# Nanobody substitutions against a luciferase-like domain-containing protein

The target was a bacterial luciferase-like domain-containing protein.

Target sequence: MELGLYTFGDIHPDPRTGATVSPAQRLREILERIRLAEQVGLDYVGIGEHHRPDYAISSPSTVIAAALAQTERITVGSAVTVLSTEDPVRVHQQFSTMDLLSGGRVELLAGRGSFIESYPLFGASLDDYDALFDEKIDLLLRLDAAERTTWSGRFRAPLDDALVLPRPLD

Starting nanobody, numbered sequentially along the chain: EVQLVESGGGLVQAGGSLGLSCSASGLPIYQYSVGWYRQAPGKQREFVARIRILFRAKYADTVKGRFTISRDNAKNTVYLQMNSLKPEDTAVYYCSSLDEDGTEYWGQGTLVTVSS

Backbone model:
């Protein structure tokens, strides 16, 4: 986990030609870069989440899953998942699935986001900036600690002895 | 301002035990993965253990079964319990984390010396 690569999937014009790479091409290049990072002995690749036109990655979990499927040893993680505007139940399911599929080579870093475009997209208010994150990280940790969860809060529907699957590796 | 501070290093005989602490300020450790790394003189820094936000902790093969990483979120502190120590475990031990912008934070290190 010491030596790592970070990618946000940025799409910027070539300063010599003015040409831009399509999102499809950028995503393929990201996966190739991750395979190369493994070949040269890097231990970790972090995948950012952005909701802006100059970035290709708004869904880190799907990119991470693709990268894990194409590699054997490297750890791939979100850096970060914008948890404040996600559902912790879905996040836990996605990362548990990747944990199982990869043999434990997935990591999550959770954050509020460097940019705020996700908040209106997902119906969240910036007036709730700290409360959103505090509630969602608490729920995420509870989901990880137990197979069944009873919980209620401000920013999503309550859970009543809810079974959240799959469970991650032992 | 994020700071990571290791403590608990010292001299111990082979077969002994030692507990290290990593106290964080400016970084709530329950939101990030925190790891322990070590560097012996003349060698590259190597991974030892990592406590993840989710799922089981990870360990280097060379320390599995002997070392245990844990955390106390109320104290904002990560621990490394080292048992059955060997001379090969002699190194400076560092704790490390990443923030949400991908900035790496490292402690100053704490020296562990294991004598035969």
């Amino acid at each position: 986990m010491e030596l790592g690569l970070y990618t946000f999937g940025d799409i910027h014009p070539d300063p010599r030609t003015g040409a831009t790479v399509s999102p499809a091409q950028r995503l393929r290049e990201i996966l190739e870069r991750i395979r190369l990072a493994e070949q040269v002995g890097l231990d970790y690749v972090g995948i950012g989440e952005h909701h802006r036109p100059d970035y290709a990655i708004s869904s880190p979990s799907t990119v991470i899953a693709a990268a894990l499927a194409q590699t054997e040893r490297i750890t791939v993680g979100s850096a970060v998942t914008v948890l404040s505007t996600e559902d912790p139940v879905r996040v836990h399911q996605q990362f548990s699935t990747m944990d199982l599929l990869s043999g434990g080579r997935v990591e999550l870093l959770a954050g509020r986001g460097s940019f705020i475009e996700s908040y209106p997209l997902f119906g969240a208010s910036l007036d709730d900036y700290d409360a959103l994150f505090d509630e969602k990280i608490d729920l995420l940790l509870r989901l990880d600690a137990a197979e069944r969860t009873t919980w209620s809060g401000r920013f999503r529907a309550p859970l009543d002895d809810a079974l959240v699957l799959p469970r991650p590796l032992d | 301002e994020v700071q990571l501070v290791e403590s608990g290093g010292g001299l111990v005989q082979a077969g002994g035990s030692l507990g290290l602490s990593c106290s964080a300020s400016g970084l709530p450790i329950y939101q990030y993965s925190v790891g322990w790394y070590r560097q012996a003189p003349g060698k590259q820094r190597e991974f030892v253990a990592r406590i993840r936000i989710l799922f089981r902790a990870k360990y280097a093969d060379t320390v599995k079964g002997r070392f245990t990483i844990s955390r106390d979120n109320a104290k904002n502190t990560v621990y490394l319990q080292m048992n059955s120590l060997k001379p090969e475990d002699t190194a400076v031990y560092y704790c490390s984390s990443l923030d949400e912008d991908g900035t790496e934070y490292w402690g100053q290190g704490t020296l562990v010396t294991v004598s035969s």

All structures and binding outcomes here were computed predictions, not experimental measurements.

## Phenylalanine 55 to leucine, leucine 98 to valine

Predicted affinity fell sharply with these two binder substitutions. In the starting design, Phe55 in CDR2 lay against target Phe95, Ser96, Asp99 and Pro168, while Leu98 in CDR3 touched target Leu109. The variant could not be placed reliably, leaving the cause unclear, and the starting design remained the incumbent.

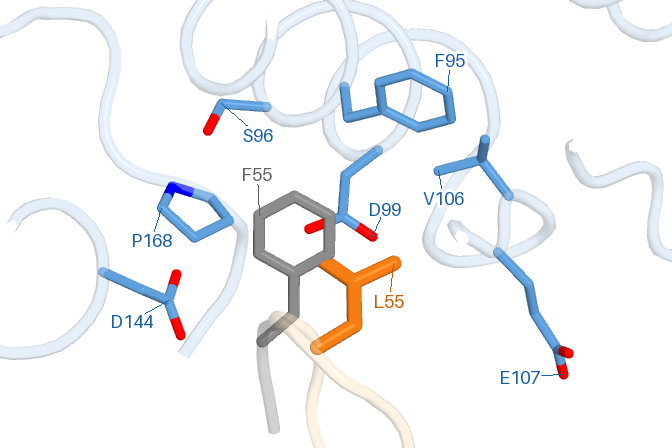
Phenylalanine 55 to leucine, with the old side chain gray, the new one orange, and target residues including Phe95, Asp99 and Pro168 blue. These views use one predicted model apiece and draw its polar contacts as dashes; only those that persist from model to model count as bonds in the text.

## Leucine 54 to alanine, glutamate 100 to tyrosine

This variant was expected to be a weaker binder. In CDR2, Ala54 kept target Asp144 but no longer reached His92 or Leu140. In CDR3, Tyr100 lost glutamate's hydrogen bond to the target's Arg112 backbone. Either loss could have mattered.

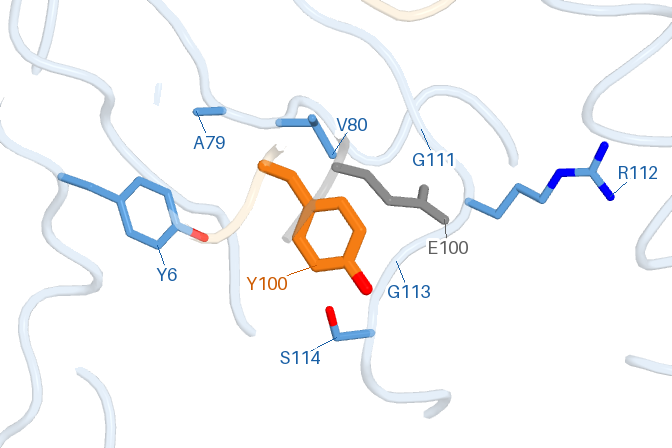
Glutamate 100 to tyrosine, with target Val80, Gly111 and Arg112.

## Phenylalanine 55 to tryptophan, aspartate 99 to asparagine

The pair was predicted to impair binding. Trp55 retained only target Phe95 among phenylalanine's partners, suggesting that the larger ring fitted poorly, although new salt bridges formed nearby. Binder residue 99 made no lasting contact in either form.

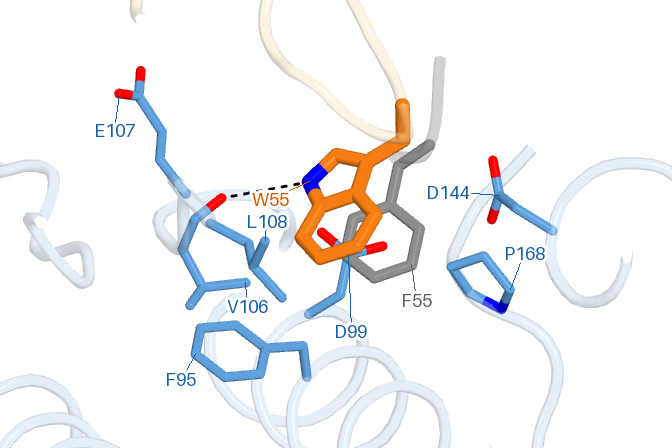
Phenylalanine 55 to tryptophan, with target Phe95, Asp99 and Asp144.

## Arginine 50 to glycine, aspartate 101 to glutamate

Predicted binding was weaker than the incumbent's. Gly50 removed a CDR2 salt bridge to target Glu107, and the longer Glu101 only grazed target Ser114, to which aspartate had hydrogen-bonded. Two polar links thus disappeared together.

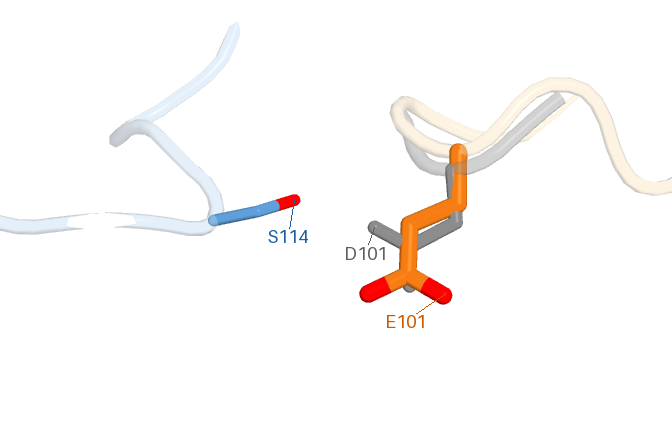
Aspartate 101 to glutamate, with target Ser114.

## Phenylalanine 55 to glycine, glycine 102 to leucine

Predicted affinity rose, and this variant became the incumbent. Gly55 gave up the ring's contacts, while Leu102 in CDR3 met target Tyr6 and Phe8, where glycine had made no stable contact. The binder shifted, gaining a hydrogen bond from Gln31 to target Asp134 and a salt bridge from Arg52 to target Glu107. The benefit may have come from the new hydrophobic contact, the repositioning or both.

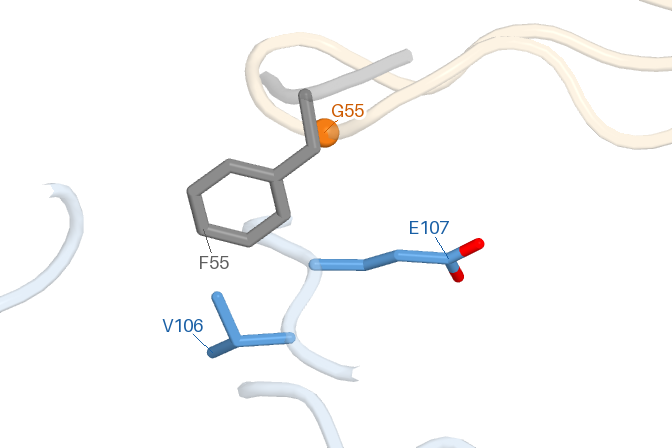
Phenylalanine 55 to glycine, with the old binder laid onto the new pose beside target Val106 and Glu107.

## Glutamate 100 to glutamine, leucine 102 to isoleucine

These CDR3 substitutions were predicted to destabilize the complex. Neutral Gln100 lost the incumbent's salt bridge and hydrogen bond with target Arg112. Ile102 left target Tyr6 and Phe8 and merely brushed Ala79. Charge at the first position or branching at the second could explain the result.

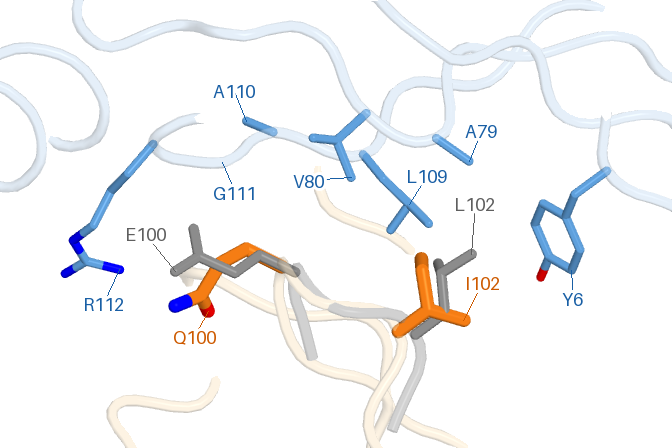
Glutamate 100 to glutamine and leucine 102 to isoleucine, with target Tyr6, Ala79 and Arg112.

## Glutamine 31 to arginine, aspartate 101 to asparagine

Predicted binding was essentially unchanged, and the incumbent stayed. In CDR1, Arg31 replaced a hydrogen bond to target Asp134 with a salt bridge. Asn101 lost only a marginal contact with target Ser114.

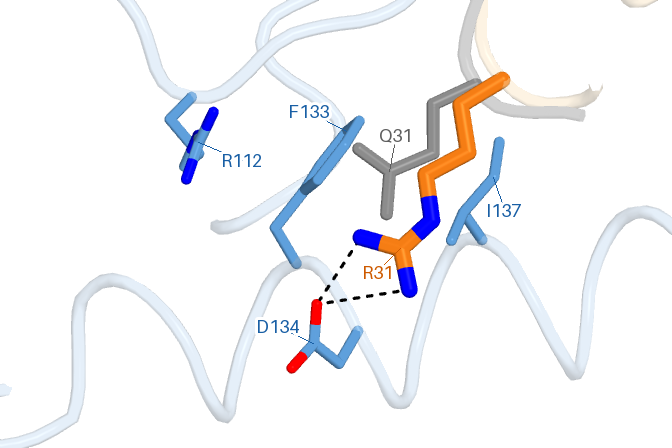
Glutamine 31 to arginine, with target Phe133, Asp134 and Ile137.

## Leucine 54 to lysine, leucine 98 to tyrosine

This variant was expected to be a much weaker binder, and it had no dependable modelled position. Leu54 had rested against target Leu108, Leu140 and Asp144, so lysine may have brought a charge into partly hydrophobic surroundings. Tyrosine also added bulk where Leu98 had skimmed target Tyr6 and Leu109.

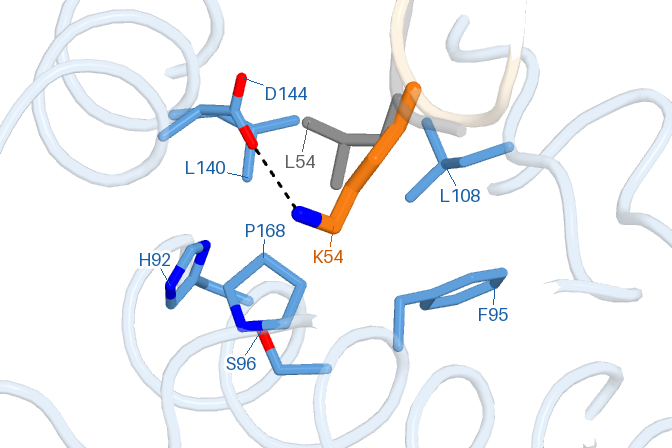
Leucine 54 to lysine, with target Leu108, Leu140 and Asp144.

## Arginine 50 to valine, glutamate 100 to serine

Predicted affinity fell steeply. In the incumbent, Arg50 formed salt bridges with target Glu2 and Glu107, and Glu100 with target Arg112. No reliable complex emerged, but neither neutral replacement could supply those charge pairs, a plausible cause.

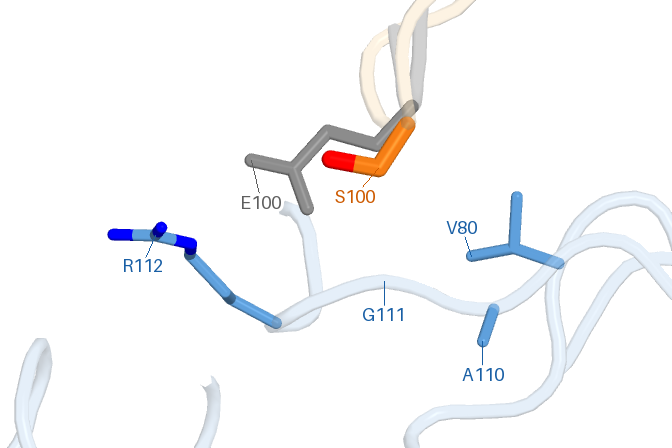
Glutamate 100 to serine, with target Gly111 and Arg112.

## Leucine 54 to isoleucine, leucine 98 to isoleucine

The two substitutions were predicted to improve binding and were carried forward. Ile54 kept target Leu140 and traded Leu108 and Asp144 for His92, Phe95 and Pro168, while Ile98 settled more fully against target Leu109. Binder Arg52 switched its salt bridge from target Glu107 to Asp99. Since side-chain size was unchanged, shape probably made the difference.

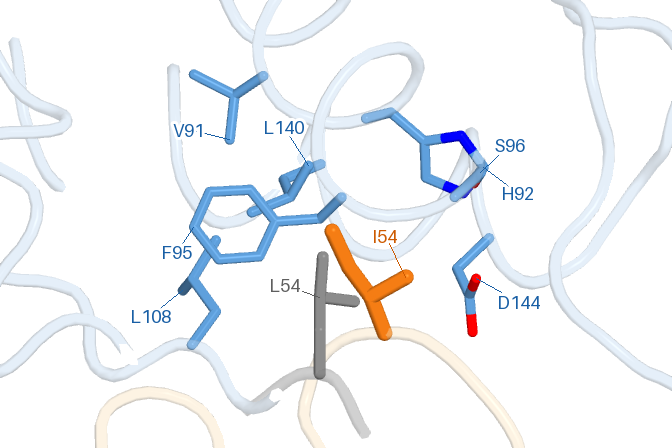
Leucine 54 to isoleucine, with target His92, Phe95 and Leu140.

## Glutamine 31 to tyrosine, valine 34 to threonine

Predicted affinity held about level, so neither CDR1 substitution was kept. Tyr31 retained target Phe133 and added contact with Ile137 and a hydrogen bond to Asp134, without evident benefit. Binder residue 34 stayed out of steady contact.

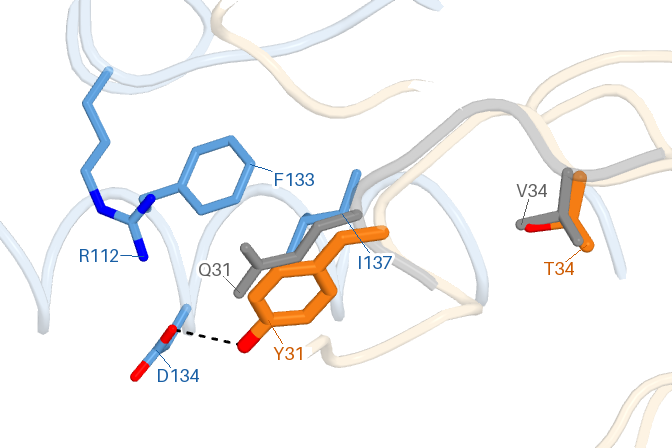
Glutamine 31 to tyrosine and valine 34 to threonine, with target Phe133, Asp134 and Ile137.

## Isoleucine 53 to arginine, arginine 56 to asparagine

This CDR2 pair was predicted to destabilize the complex severely. Arg53 kept target Leu108 but lost Leu140, and Asn56 lost the hydrogen bond to the target's Asp170 backbone. A charge beside the target's leucines was probably unfavorable, though its effect was not isolated.

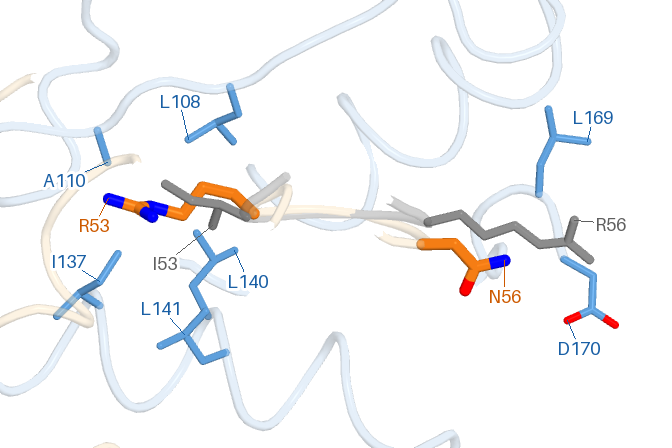
Isoleucine 53 to arginine and arginine 56 to asparagine, with target Leu108, Leu140 and Asp170.

## Isoleucine 54 to leucine, isoleucine 98 to valine

Predicted binding was far weaker. Leu54 regained target Leu108 and Asp144 but lost Phe95 and Pro168, and the shorter Val98 lost target Leu109. Binder Arg52 moved its salt bridge back to target Glu107. The earlier rearrangement was largely undone, although the contacts did not account for so large a decline.

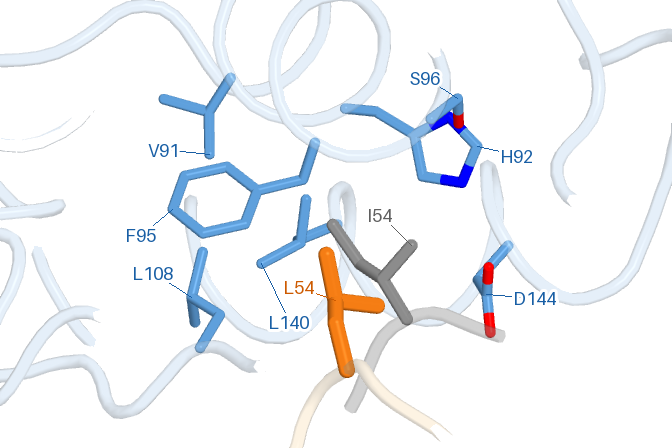
Isoleucine 54 to leucine, with target His92, Phe95 and Leu108.

## Tyrosine 30 to serine, isoleucine 53 to leucine

Expected to be a stronger binder, this variant became the incumbent. Leu53 kept target Leu108 and Leu140 and also reached the helical residues Ile137 and Leu141. In CDR1, Ser30 only brushed target Leu141, which tyrosine had covered. The smaller residue may have made room for leucine on this hydrophobic patch.

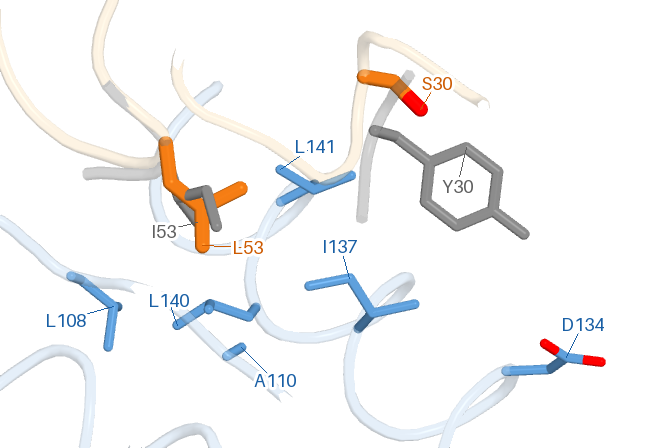
Isoleucine 53 to leucine and tyrosine 30 to serine, with target Ile137, Leu140 and Leu141.

## Leucine 53 to phenylalanine, glutamate 100 to asparagine

Together these were predicted to impair binding greatly, and the binder's placement became uncertain. Phenylalanine may have been too bulky for the patch Leu53 had occupied, while asparagine lacked the charge that had paired Glu100 with target Arg112.

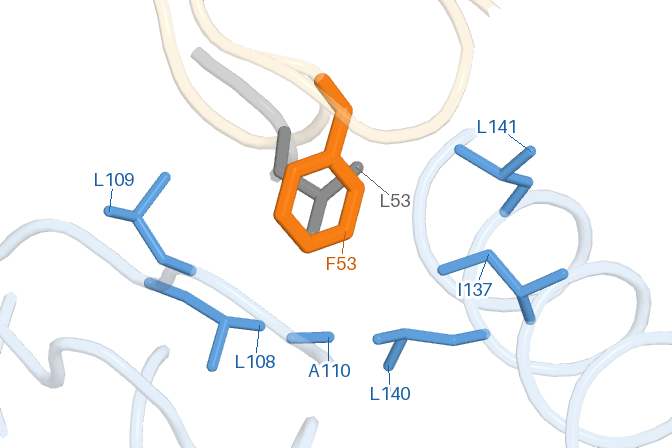
Leucine 53 to phenylalanine, with target Leu108, Ile137 and Leu140.

## Serine 33 to aspartate, arginine 50 to lysine

Predicted affinity scarcely moved, and the incumbent was retained. Lys50 preserved the salt bridges to target Glu2 and Glu107, suggesting that positive charge was what counted. Asp33 put a like charge near target Glu107, perhaps offset by binder Lys58 forming a new salt bridge to that glutamate.

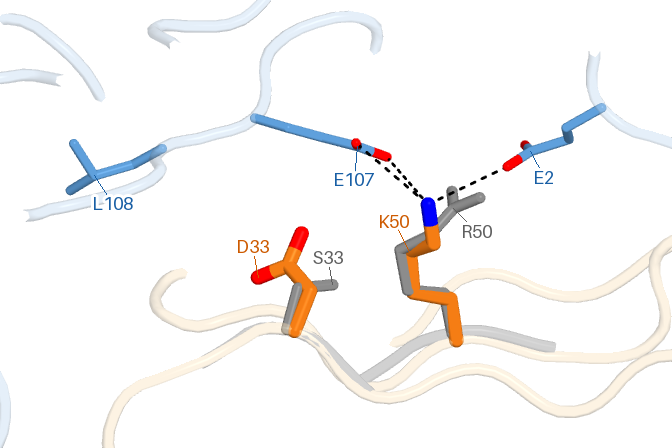
Arginine 50 to lysine and serine 33 to aspartate, with target Glu2 and Glu107.

## Leucine 53 to isoleucine, isoleucine 98 to valine

This variant was expected to bind about as well as the incumbent and was not adopted. Binder residue 98 only skimmed target Tyr6 and Leu109 in either form. Ile53 made looser contact with target Leu108, Leu140 and Leu141, and the contacts did not explain why this carried no clear cost.

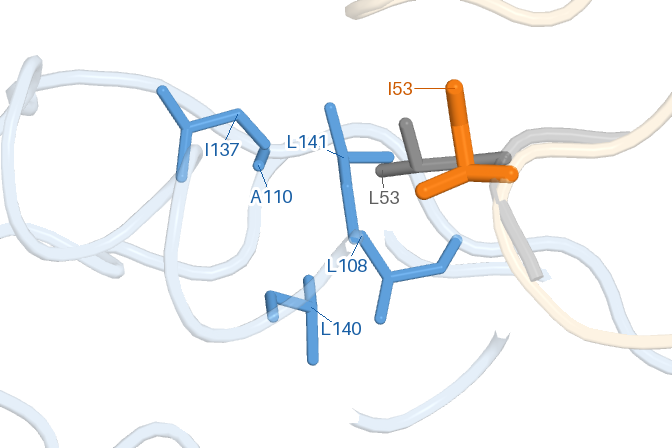
Leucine 53 to isoleucine, with target Leu108, Leu140 and Leu141.

## Tyrosine 32 to glycine, glycine 55 to glutamine

Predicted affinity fell with this pair. Gly32 lost tyrosine's contact with target Leu109. Gln55 added hydrogen bonds to target Asp99 and the Val106 backbone, but binder Arg52 lost its salt bridge to that aspartate, and binder Ile54 lost target Phe95. Glutamine may have competed with its neighbors.

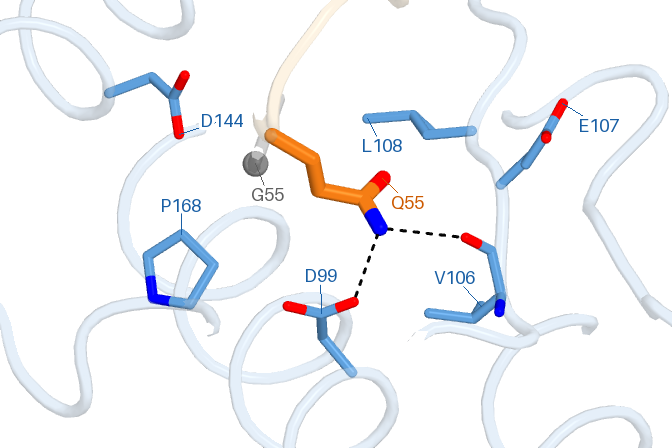
Glycine 55 to glutamine, with target Asp99, Val106 and Asp144.

## The final design and what the predictions favored

The best design came from the variant with tyrosine 30 to serine and isoleucine 53 to leucine, and it also carried Ile54, Gly55, Ile98 and Leu102. Its predicted binding was far stronger than the starting design's, with a confidently modelled interface.

Final sequence: EVQLVESGGGLVQAGGSLGLSCSASGLPISQYSVGWYRQAPGKQREFVARIRLIGRAKYADTVKGRFTISRDNAKNTVYLQMNSLKPEDTAVYYCSSIDEDLTEYWGQGTLVTVSS

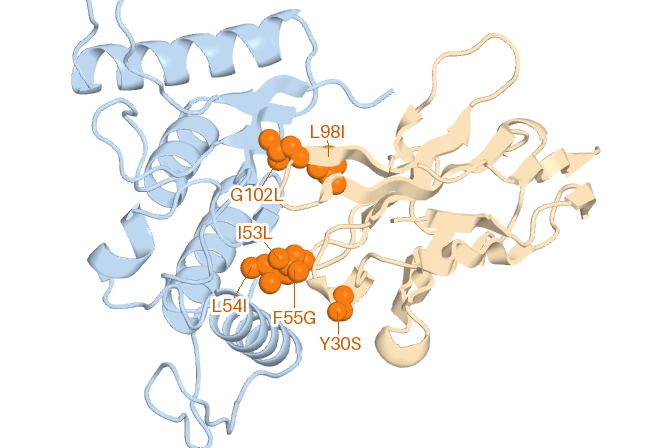
The final complex, with the target pale blue, the binder pale orange and side chains that differ from the start as orange spheres.

Because substitutions came in pairs, preferences at single positions remained inferences. The predictions favored medium-sized aliphatic side chains on the target's hydrophobic patches. Binder Leu53 covered target Leu108, Ile137, Leu140 and Leu141, with isoleucine tolerated. Binder Ile54 met target His92, Phe95 and Leu140, and binder Leu102 met target Tyr6, Phe8 and Ala79. Small residues at binder positions 30 and 55 accompanied the predicted gains.

Around these patches, the predictions favored complementary charge: arginine or lysine at binder position 50 for target Glu2 and Glu107, and glutamate at 100 for target Arg112. The final interface also linked binder Arg52, Arg56 and Lys58 to target Asp99, Asp170 and Thr75, respectively, and binder Tyr32 to target Leu109.

The predictions disfavored variants that replaced binder Glu100, neutralized position 50, put positive charge at 53 or 54, or cut back Tyr32 or residue 54. Extra contacts from binder position 31 brought no clear predicted gain.